# Designing a minibinder for a Lokiarchaeota four helix bundle

The target was a four helix bundle protein from Candidatus Lokiarchaeota archaeon.

Target sequence: MAWGGSLNKNGTKYYRIIRSVEKTIRCLEDLKPIFEEEEQKTLEKTIQIIVDYIDSLTESAARKEDKE

Starting minibinder: QESAIALIQALFLYRRAKRRLEAAAAEAEEEDEDEAEEEVARALRTLRSLKRNFRRLKRGLSDLADDEAESGSPDARATARMARIFAFVVDELD

Computed backbone of the complex, before any changes:
């Protein structure tokens, strides 16, 4: 099936992946209160690394759109 | 490298949270505390959502990596590595 894409196929897949990572971050934030202080620091570091990964995906998506 | 470490740390935190929430659910049920049971149930649903999101990311990144490799994109190798890391995490959560 090739329908449903108004963007190029790679651009659309990048944005769907970004949305899933954003939901993952929200889940981690919602779980933060059940952890102890030291574990919360580890969780916040983990979230920041995931945020940095999203920034990298966003740049890749922009580059793919330019080639279209 | 940093992303792989972060995901492995998330795996350990997930397992710890699940164990604690299951113990809290048993305690709340034993003490017949409806509000505590509901809070724990909501947190357990959040854990299941997290696991589901990891599965979506594994599949999505794997599909993207295949498309990138077919088109000759220089990103294909990095995308495939991330897909493999998520696959490892998903397998360990199951």
């Amino acid at each position: 099936m090739a329908w449903g894409g108004s963007l190029n196929k790679n651009g659309t897949k990048y944005y769907r992946i970004i949305r899933s990572v954003e939901k993952t971050i929200r889940c981690l934030e919602d779980l933060k209160p059940i952890f102890e202080e030291e574990e919360q620091k580890t969780l916040e570091k983990t979230i920041q690394i995931i945020v940095d990964y999203i920034d990298s995906l966003t740049e890749s998506a922009a580059r793919k759109e330019d080639k279209e | 490298q940093e992303s792989a470490i972060a995901l492995i740390q998330a795996l350990f935190l997930y397992r710890r949270a699940k164990r604690r929430l299951e113990a809290a659910a048993a305690e709340a049920e034993e003490e017949d505390e409806d509000e505590a049971e509901e809070e724990v149930a909501r947190a357990l649903r959040t854990l299941r959502s997290l696991k589901r999101n990891f599965r979506r990311l594994k599949r999505g990144l794997s599909d993207l990596a295949d498309d990138e490799a077919e088109s000759g994109s220089p990103d294909a190798r990095a995308t495939a590595r991330m897909a493999r890391i998520f696959a490892f995490v998903v397998d360990e959560l199951d």

The structures and binding effects described here may be plausible, but all were computed and none was measured.

## Contacts from helices 2 and 3

The first candidate combined N53V and L64N in the binder's helix 2. Relative to the parent, meaning the best design so far, the pair greatly weakened the predicted association. N53 had only grazed the target's S20, K23, T24 and C27, while L64 had packed against its N10, Y14 and I17. The candidate could not be placed reliably on the target. Putting a polar amide where leucine had met tyrosine and isoleucine was a plausible cause, but neither mutation was tested alone. Both were dropped.

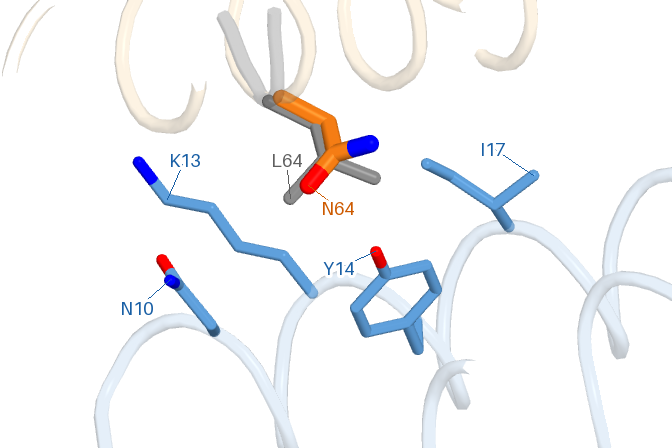
L64N laid onto the parent's pose, with the old side chain in gray, the new one in orange and target residues N10, K13, Y14 and I17 in blue. Each close-up shows one of several predicted models, with close polar atoms joined by dashes; a bond that most other predictions lack is treated as absent in the text.

Taken alone, A43L, also in helix 2, was predicted to bind about as tightly as the parent. Alanine had made only light contact with the target's L31, and the longer leucine packed against it. Two leucines are a natural hydrophobic match, but the extra contact brought no clear benefit, so alanine stayed.

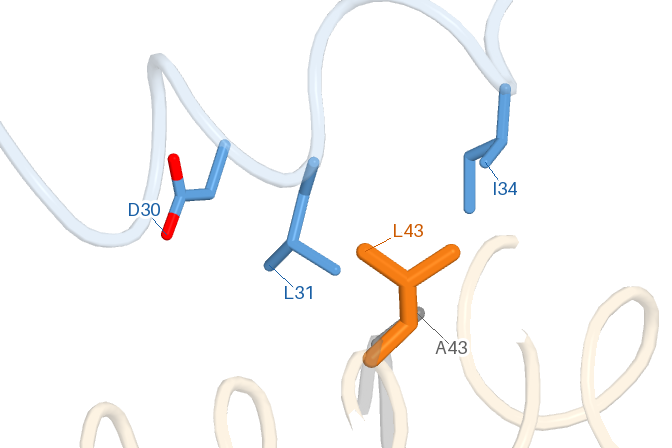
A43L beside the target's D30, L31 and I34.

In helix 3, the computed ranking placed D75G roughly level with the parent. The aspartate had formed salt bridges with the target's R63 and K64, whereas glycine, which has no side chain, held no lasting contact. Those bridges apparently contributed little overall, as can happen when charged groups are nearly as comfortable in water as with each other. The parent kept D75.

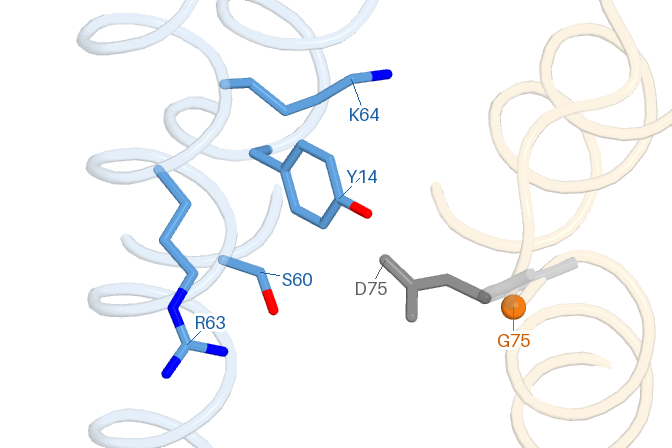
D75G near the target's Y14, S60, R63 and K64.

Back in helix 2, L57Y sharply weakened the modelled association relative to the parent. Leucine had nestled against the target's I17, S20 and V21, and with tyrosine there no dependable complex emerged. A rigid ring tipped with a hydroxyl was probably too bulky for a space that suited a compact aliphatic side chain. The mutation was discarded.

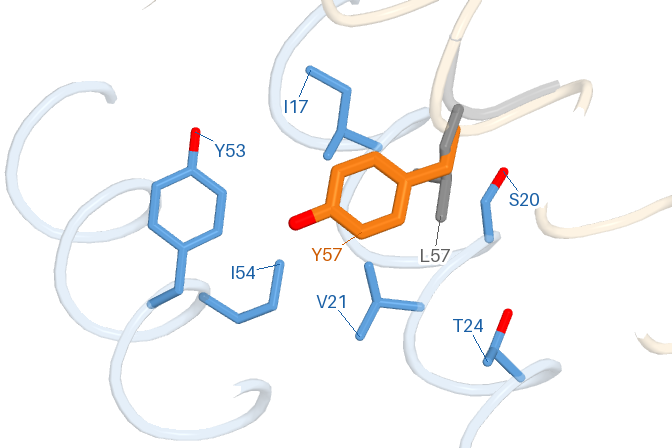
L57Y among the target's I17, S20, V21, T24, Y53 and I54.

## The middle of helix 2

On its own, N53E was expected to bind more tightly than the parent. Where asparagine had merely brushed the target, glutamate hydrogen bonded with the target's S20, including a bond involving backbone, and packed against its K23. The longer side chain probably reached its partners more easily, and a negative charge would be welcome beside a lysine. Although the binder's L13 stopped packing against the target's E39, this candidate became the parent.

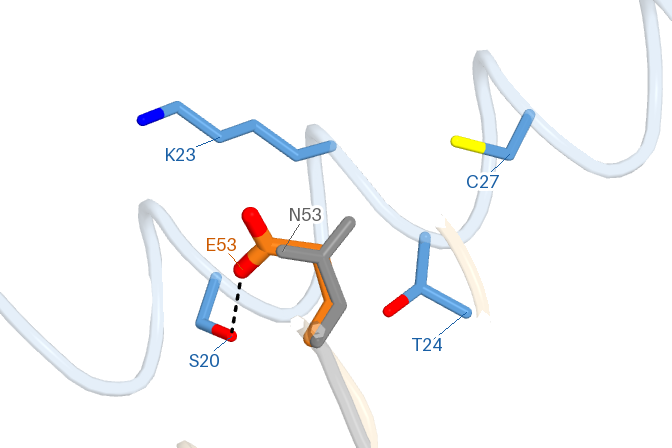
N53E with the target's S20, K23, T24 and C27.

One helical turn away, L50F came out below the new parent in predicted binding. Phenylalanine met the same target residues as leucine had, T24, C27 and L28, but the surrounding interface shifted. The binder's L13 and L61 gained packing, while its Q9 lost a hydrogen bond to the target's T46, its E53 lost the backbone bond to S20, and its F54 came away from T24. The larger ring may have nudged the helices out of their fit. Leucine was retained.

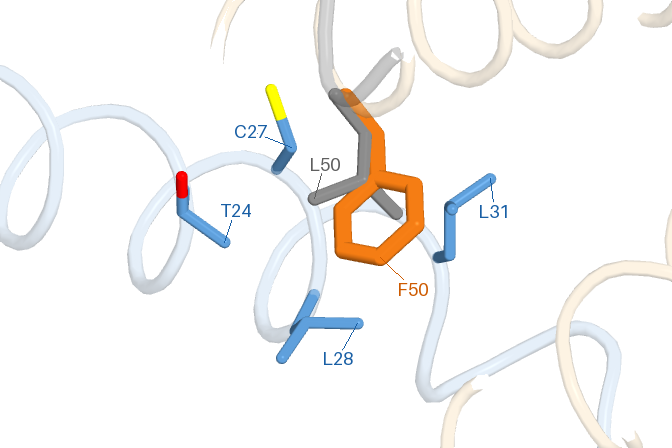
L50F against the target's T24, C27, L28 and L31.

Next door, S49A left the predicted association essentially unchanged. Serine and alanine both just skimmed the target's C27, which suggested that the serine hydroxyl had been doing little for the interface. The parent stayed as it was.

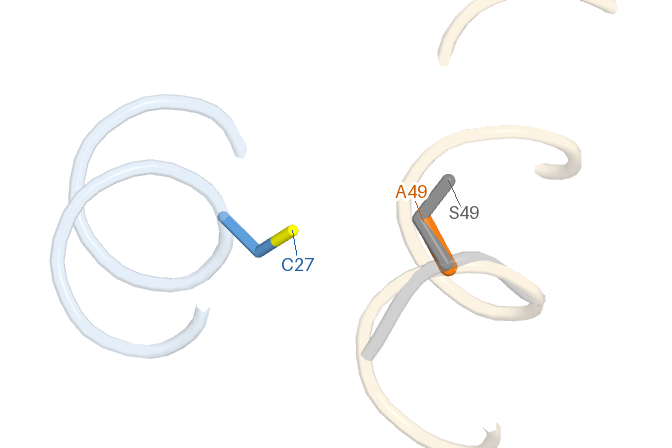
S49A next to the target's C27.

The E53P candidate was predicted to bind far less tightly than the parent. It gave up the glutamate that had bonded to the target's S20 and leaned on K23, and its position on the target was left uncertain. Proline lacks the backbone NH that a helix needs for hydrogen bonding, so it may also have distorted helix 2 in the middle of the binding face. E53 remained.

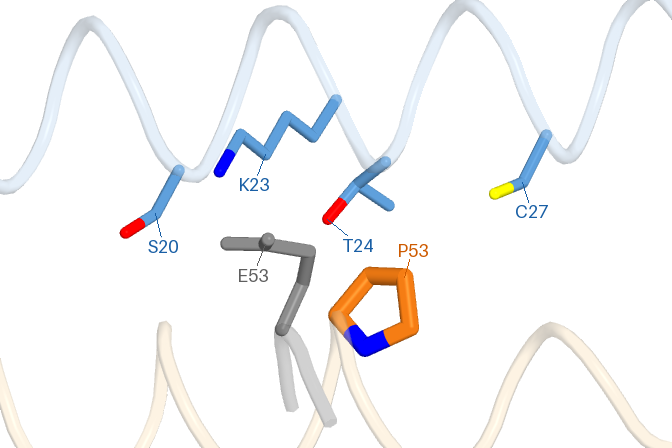
E53P facing the target's S20, K23, T24 and C27.

## Side chains along helices 1 and 2

Further along helix 2, the calculations put L64F far below the parent. Leucine had packed against the target's Y14 and I17; phenylalanine kept Y14 but traded I17 for the target's L57. The binder's L61 also left I17, its L47 left L31, and its Q9 lost the bond to T46. New packing by the binder's L13 and L61 did not compensate. The ring seemed a poor shape for this site, unsettling contacts well beyond it, and was rejected.

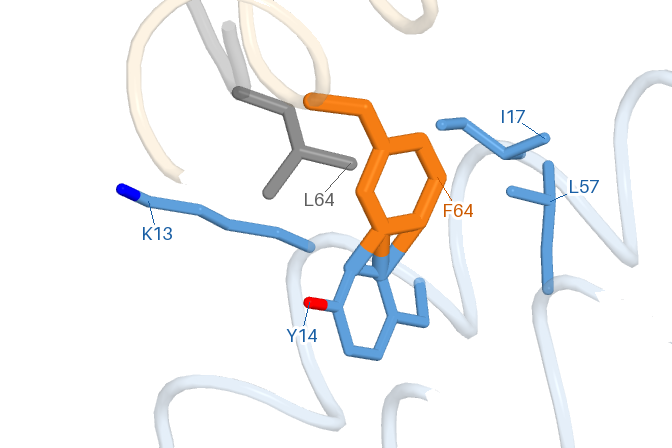
L64F with the target's K13, Y14, I17 and L57.

The next candidate paired L13G in helix 1 with L64A in helix 2. Together they greatly weakened the predicted association. L13 had packed against the target's F35 and L43, but glycine only grazed F35 and E39. At position 64, alanine held on to Y14 and lost I17. The binder's L57 lost I17 too, amid a reshuffling of contacts along helix 1. Removing hydrophobic surface at both sites was the likely cost, and glycine may have loosened its helix, though the blame could not be divided. Neither mutation was kept.

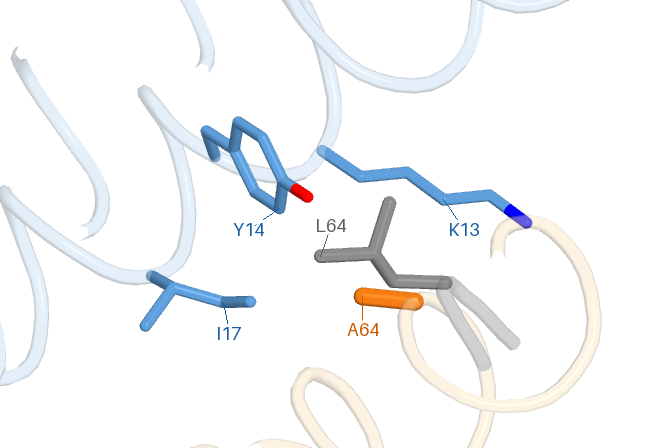
L64A near the target's K13, Y14 and I17.

With R20K in helix 1 and R56K in helix 2, the binder was expected to hold the target about as tightly as the parent did. K20 preserved arginine's salt bridge with the target's E39 and added packing against I34. K56, like the arginine before it, sat close to the target's positively charged K23. Neither swap changed the charge, so the attraction and the repulsion presumably both persisted. The arginines stayed.

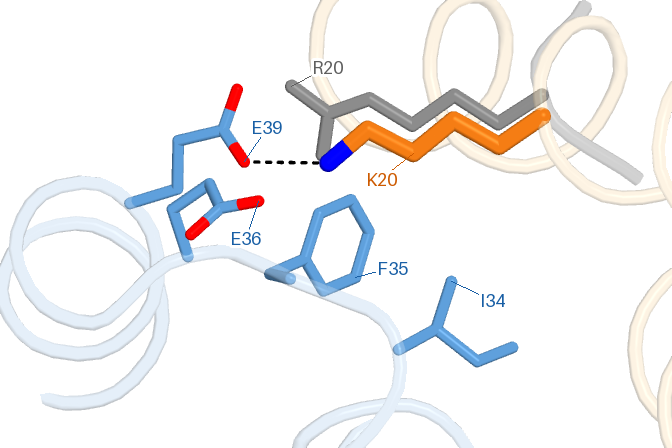
R20K beside the target's I34, F35, E36 and E39.

In helix 2, L50A ranked far below the parent in computed binding. Leucine had spanned the target's T24, C27 and L28, while alanine reached only C27. The binder's E53 also lost its backbone bond to S20, and its D75 lost the salt bridge with R63. Read alongside L50F, this suggested a site with a preferred size, which alanine underfilled and phenylalanine crowded. L50 was left in place.

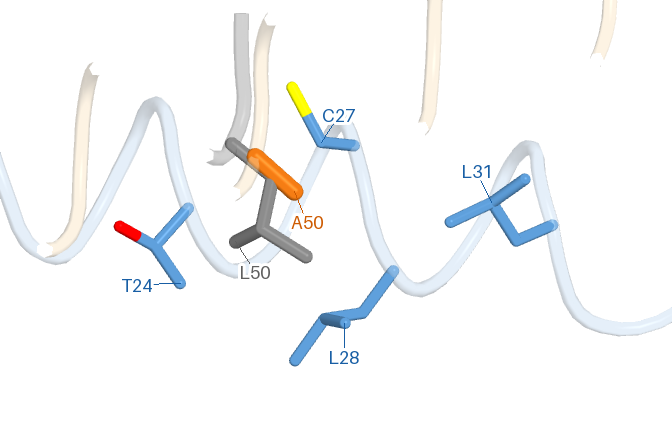
L50A opposite the target's T24, C27, L28 and L31.

Relative to the parent, G60L in the same helix strengthened the predicted association. Glycine had scarcely reached the target's I17, whereas leucine packed against both I17 and R16. It probably covered hydrophobic surface that had been left open, since even arginine offers a nonpolar stretch below its charged tip. Leucine also favors a helix much more than glycine does. This candidate, carrying N53E and G60L, became the parent.

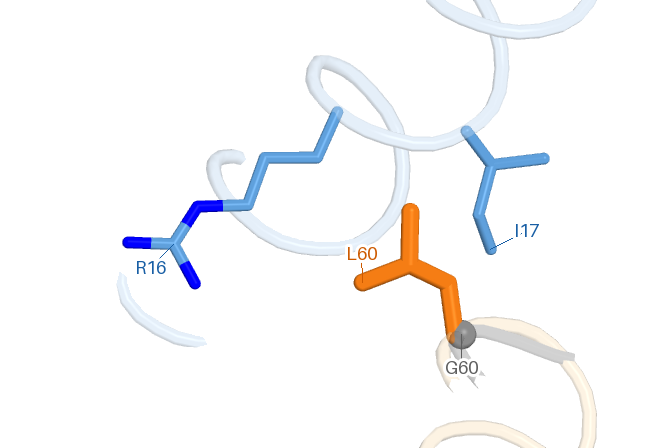
G60L with the target's R16 and I17.

## Position 75 in helix 3

Taken alone, D75E was predicted to bind less tightly than this parent. Here aspartate had formed a salt bridge with the target's R63, but glutamate made only faint contact with S60. The charge was the same, and the earlier glycine had been tolerated, so the missing bridge was unlikely to be the whole explanation. The extra length may have been awkward to accommodate. Aspartate was kept.

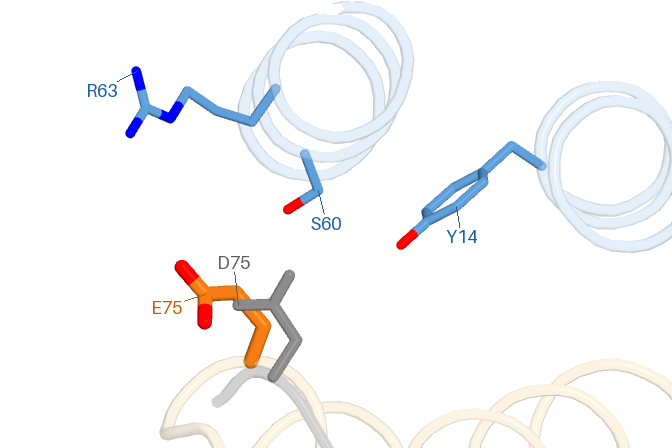
D75E near the target's Y14, S60 and R63.

The predictions placed D75K below the parent. Instead of a salt bridge with the target's R63, lysine made a hydrogen bond to Y14 and packed against S60, but it also brought a positive charge close to the target's K64. In the binder's helix 1, A6 and L13 gained contacts while Q9 lost its hydrogen bond. Repulsion may have added to the difficulty of fitting a longer side chain here, and the mutation was dropped.

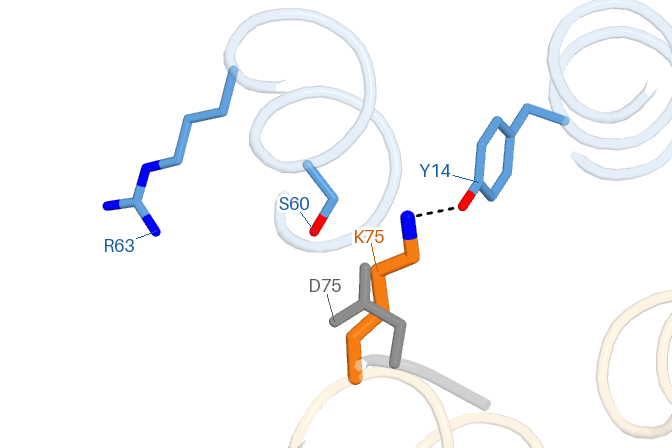
D75K near the target's Y14, S60 and R63.

## Helix 1 and position 57

Another candidate joined L7F in helix 1 with L57I in helix 2. The pair strengthened the modelled association relative to the parent. L7 had made no consistent contact, but phenylalanine reached the target's I50 and Y53, a good chemical match for an aromatic ring, and the binder's S3 also settled against Y53. Isoleucine at 57 kept the target's S20 and V21 while giving up I17, and the binder's A6 and Q9 lost their contacts with T46. The new aromatic packing was an appealing explanation, but neither mutation was tested separately. Both were carried into the new parent.

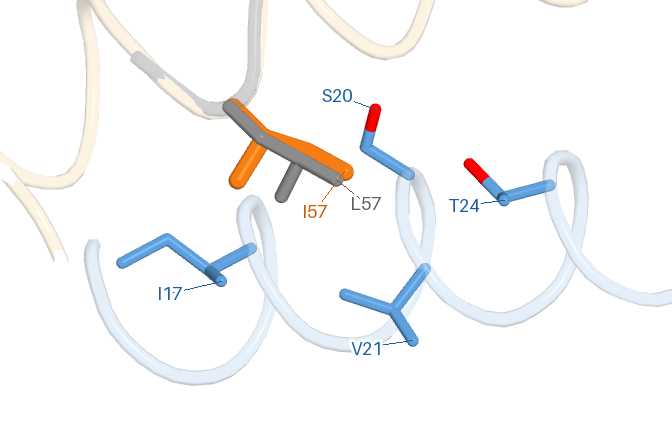
L57I among the target's I17, S20, V21 and T24.

By itself, K18R in helix 1 was expected to bind about as tightly as the parent. Neither lysine nor arginine kept in touch with the target, and the charge was conserved. A salt bridge between the binder's E68 and the target's K64 disappeared without evident cost. The mutation was not adopted.

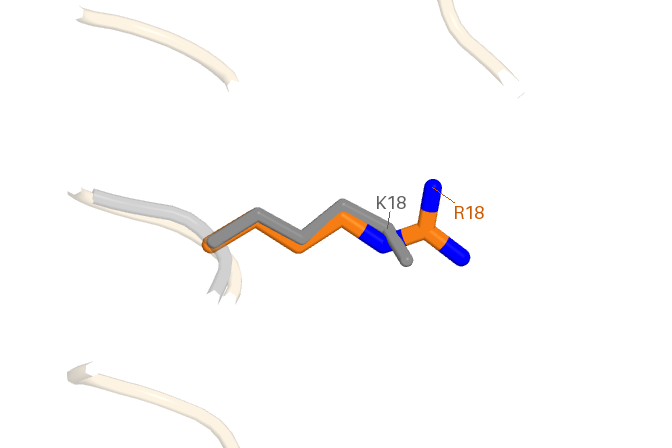
K18R, with no target residue close enough to be drawn.

## What this target wants from a binder

The best design carried L7F, N53E, L57I and G60L. It was predicted to bind far better than the starting design, with a confidently modelled interface.

Best design: QESAIAFIQALFLYRRAKRRLEAAAAEAEEEDEDEAEEEVARALRTLRSLKREFRRIKRLLSDLADDEAESGSPDARATARMARIFAFVVDELD

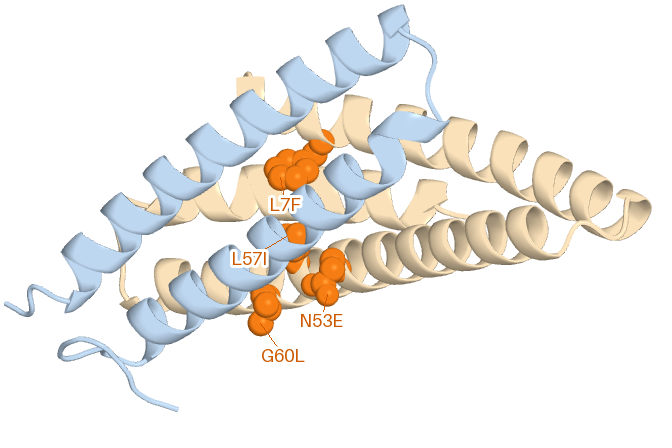
The whole final complex, with the target in pale blue, the binder in pale orange and the side chains that differ from the start as orange spheres.

The predictions favored a row of medium-sized aliphatic side chains along the binder's helix 2: leucine at 50 against the target's T24 and C27, leucine or isoleucine at 57 against S20 and V21, leucine at 60 against R16 and I17, and leucine at 64 against Y14 and I17. Within that row, they preferred glutamate at 53, bonding to the target's S20 beside K23.

Helix 1 supplied more hydrophobic contact, with F7 on the target's I50 and Y53 and L13 on its F35 and L43, although both positions were changed only in paired mutations. The binder's R16 and R20 complemented the target's E39, and lysine appeared acceptable at 20. Position 75 did best with a short residue, aspartate or glycine, while the modest changes at 18, 43 and 49 made little difference.

The predictions argued against aromatic rings at 50, 57 and 64, alanine at 50, proline at 53, and glutamate or lysine at 75. Pairs of mutations that replaced L64 with a small or polar residue also fared badly. Overall, they favored covering the target's open hydrophobic surface while preserving the size of side chains that already fitted.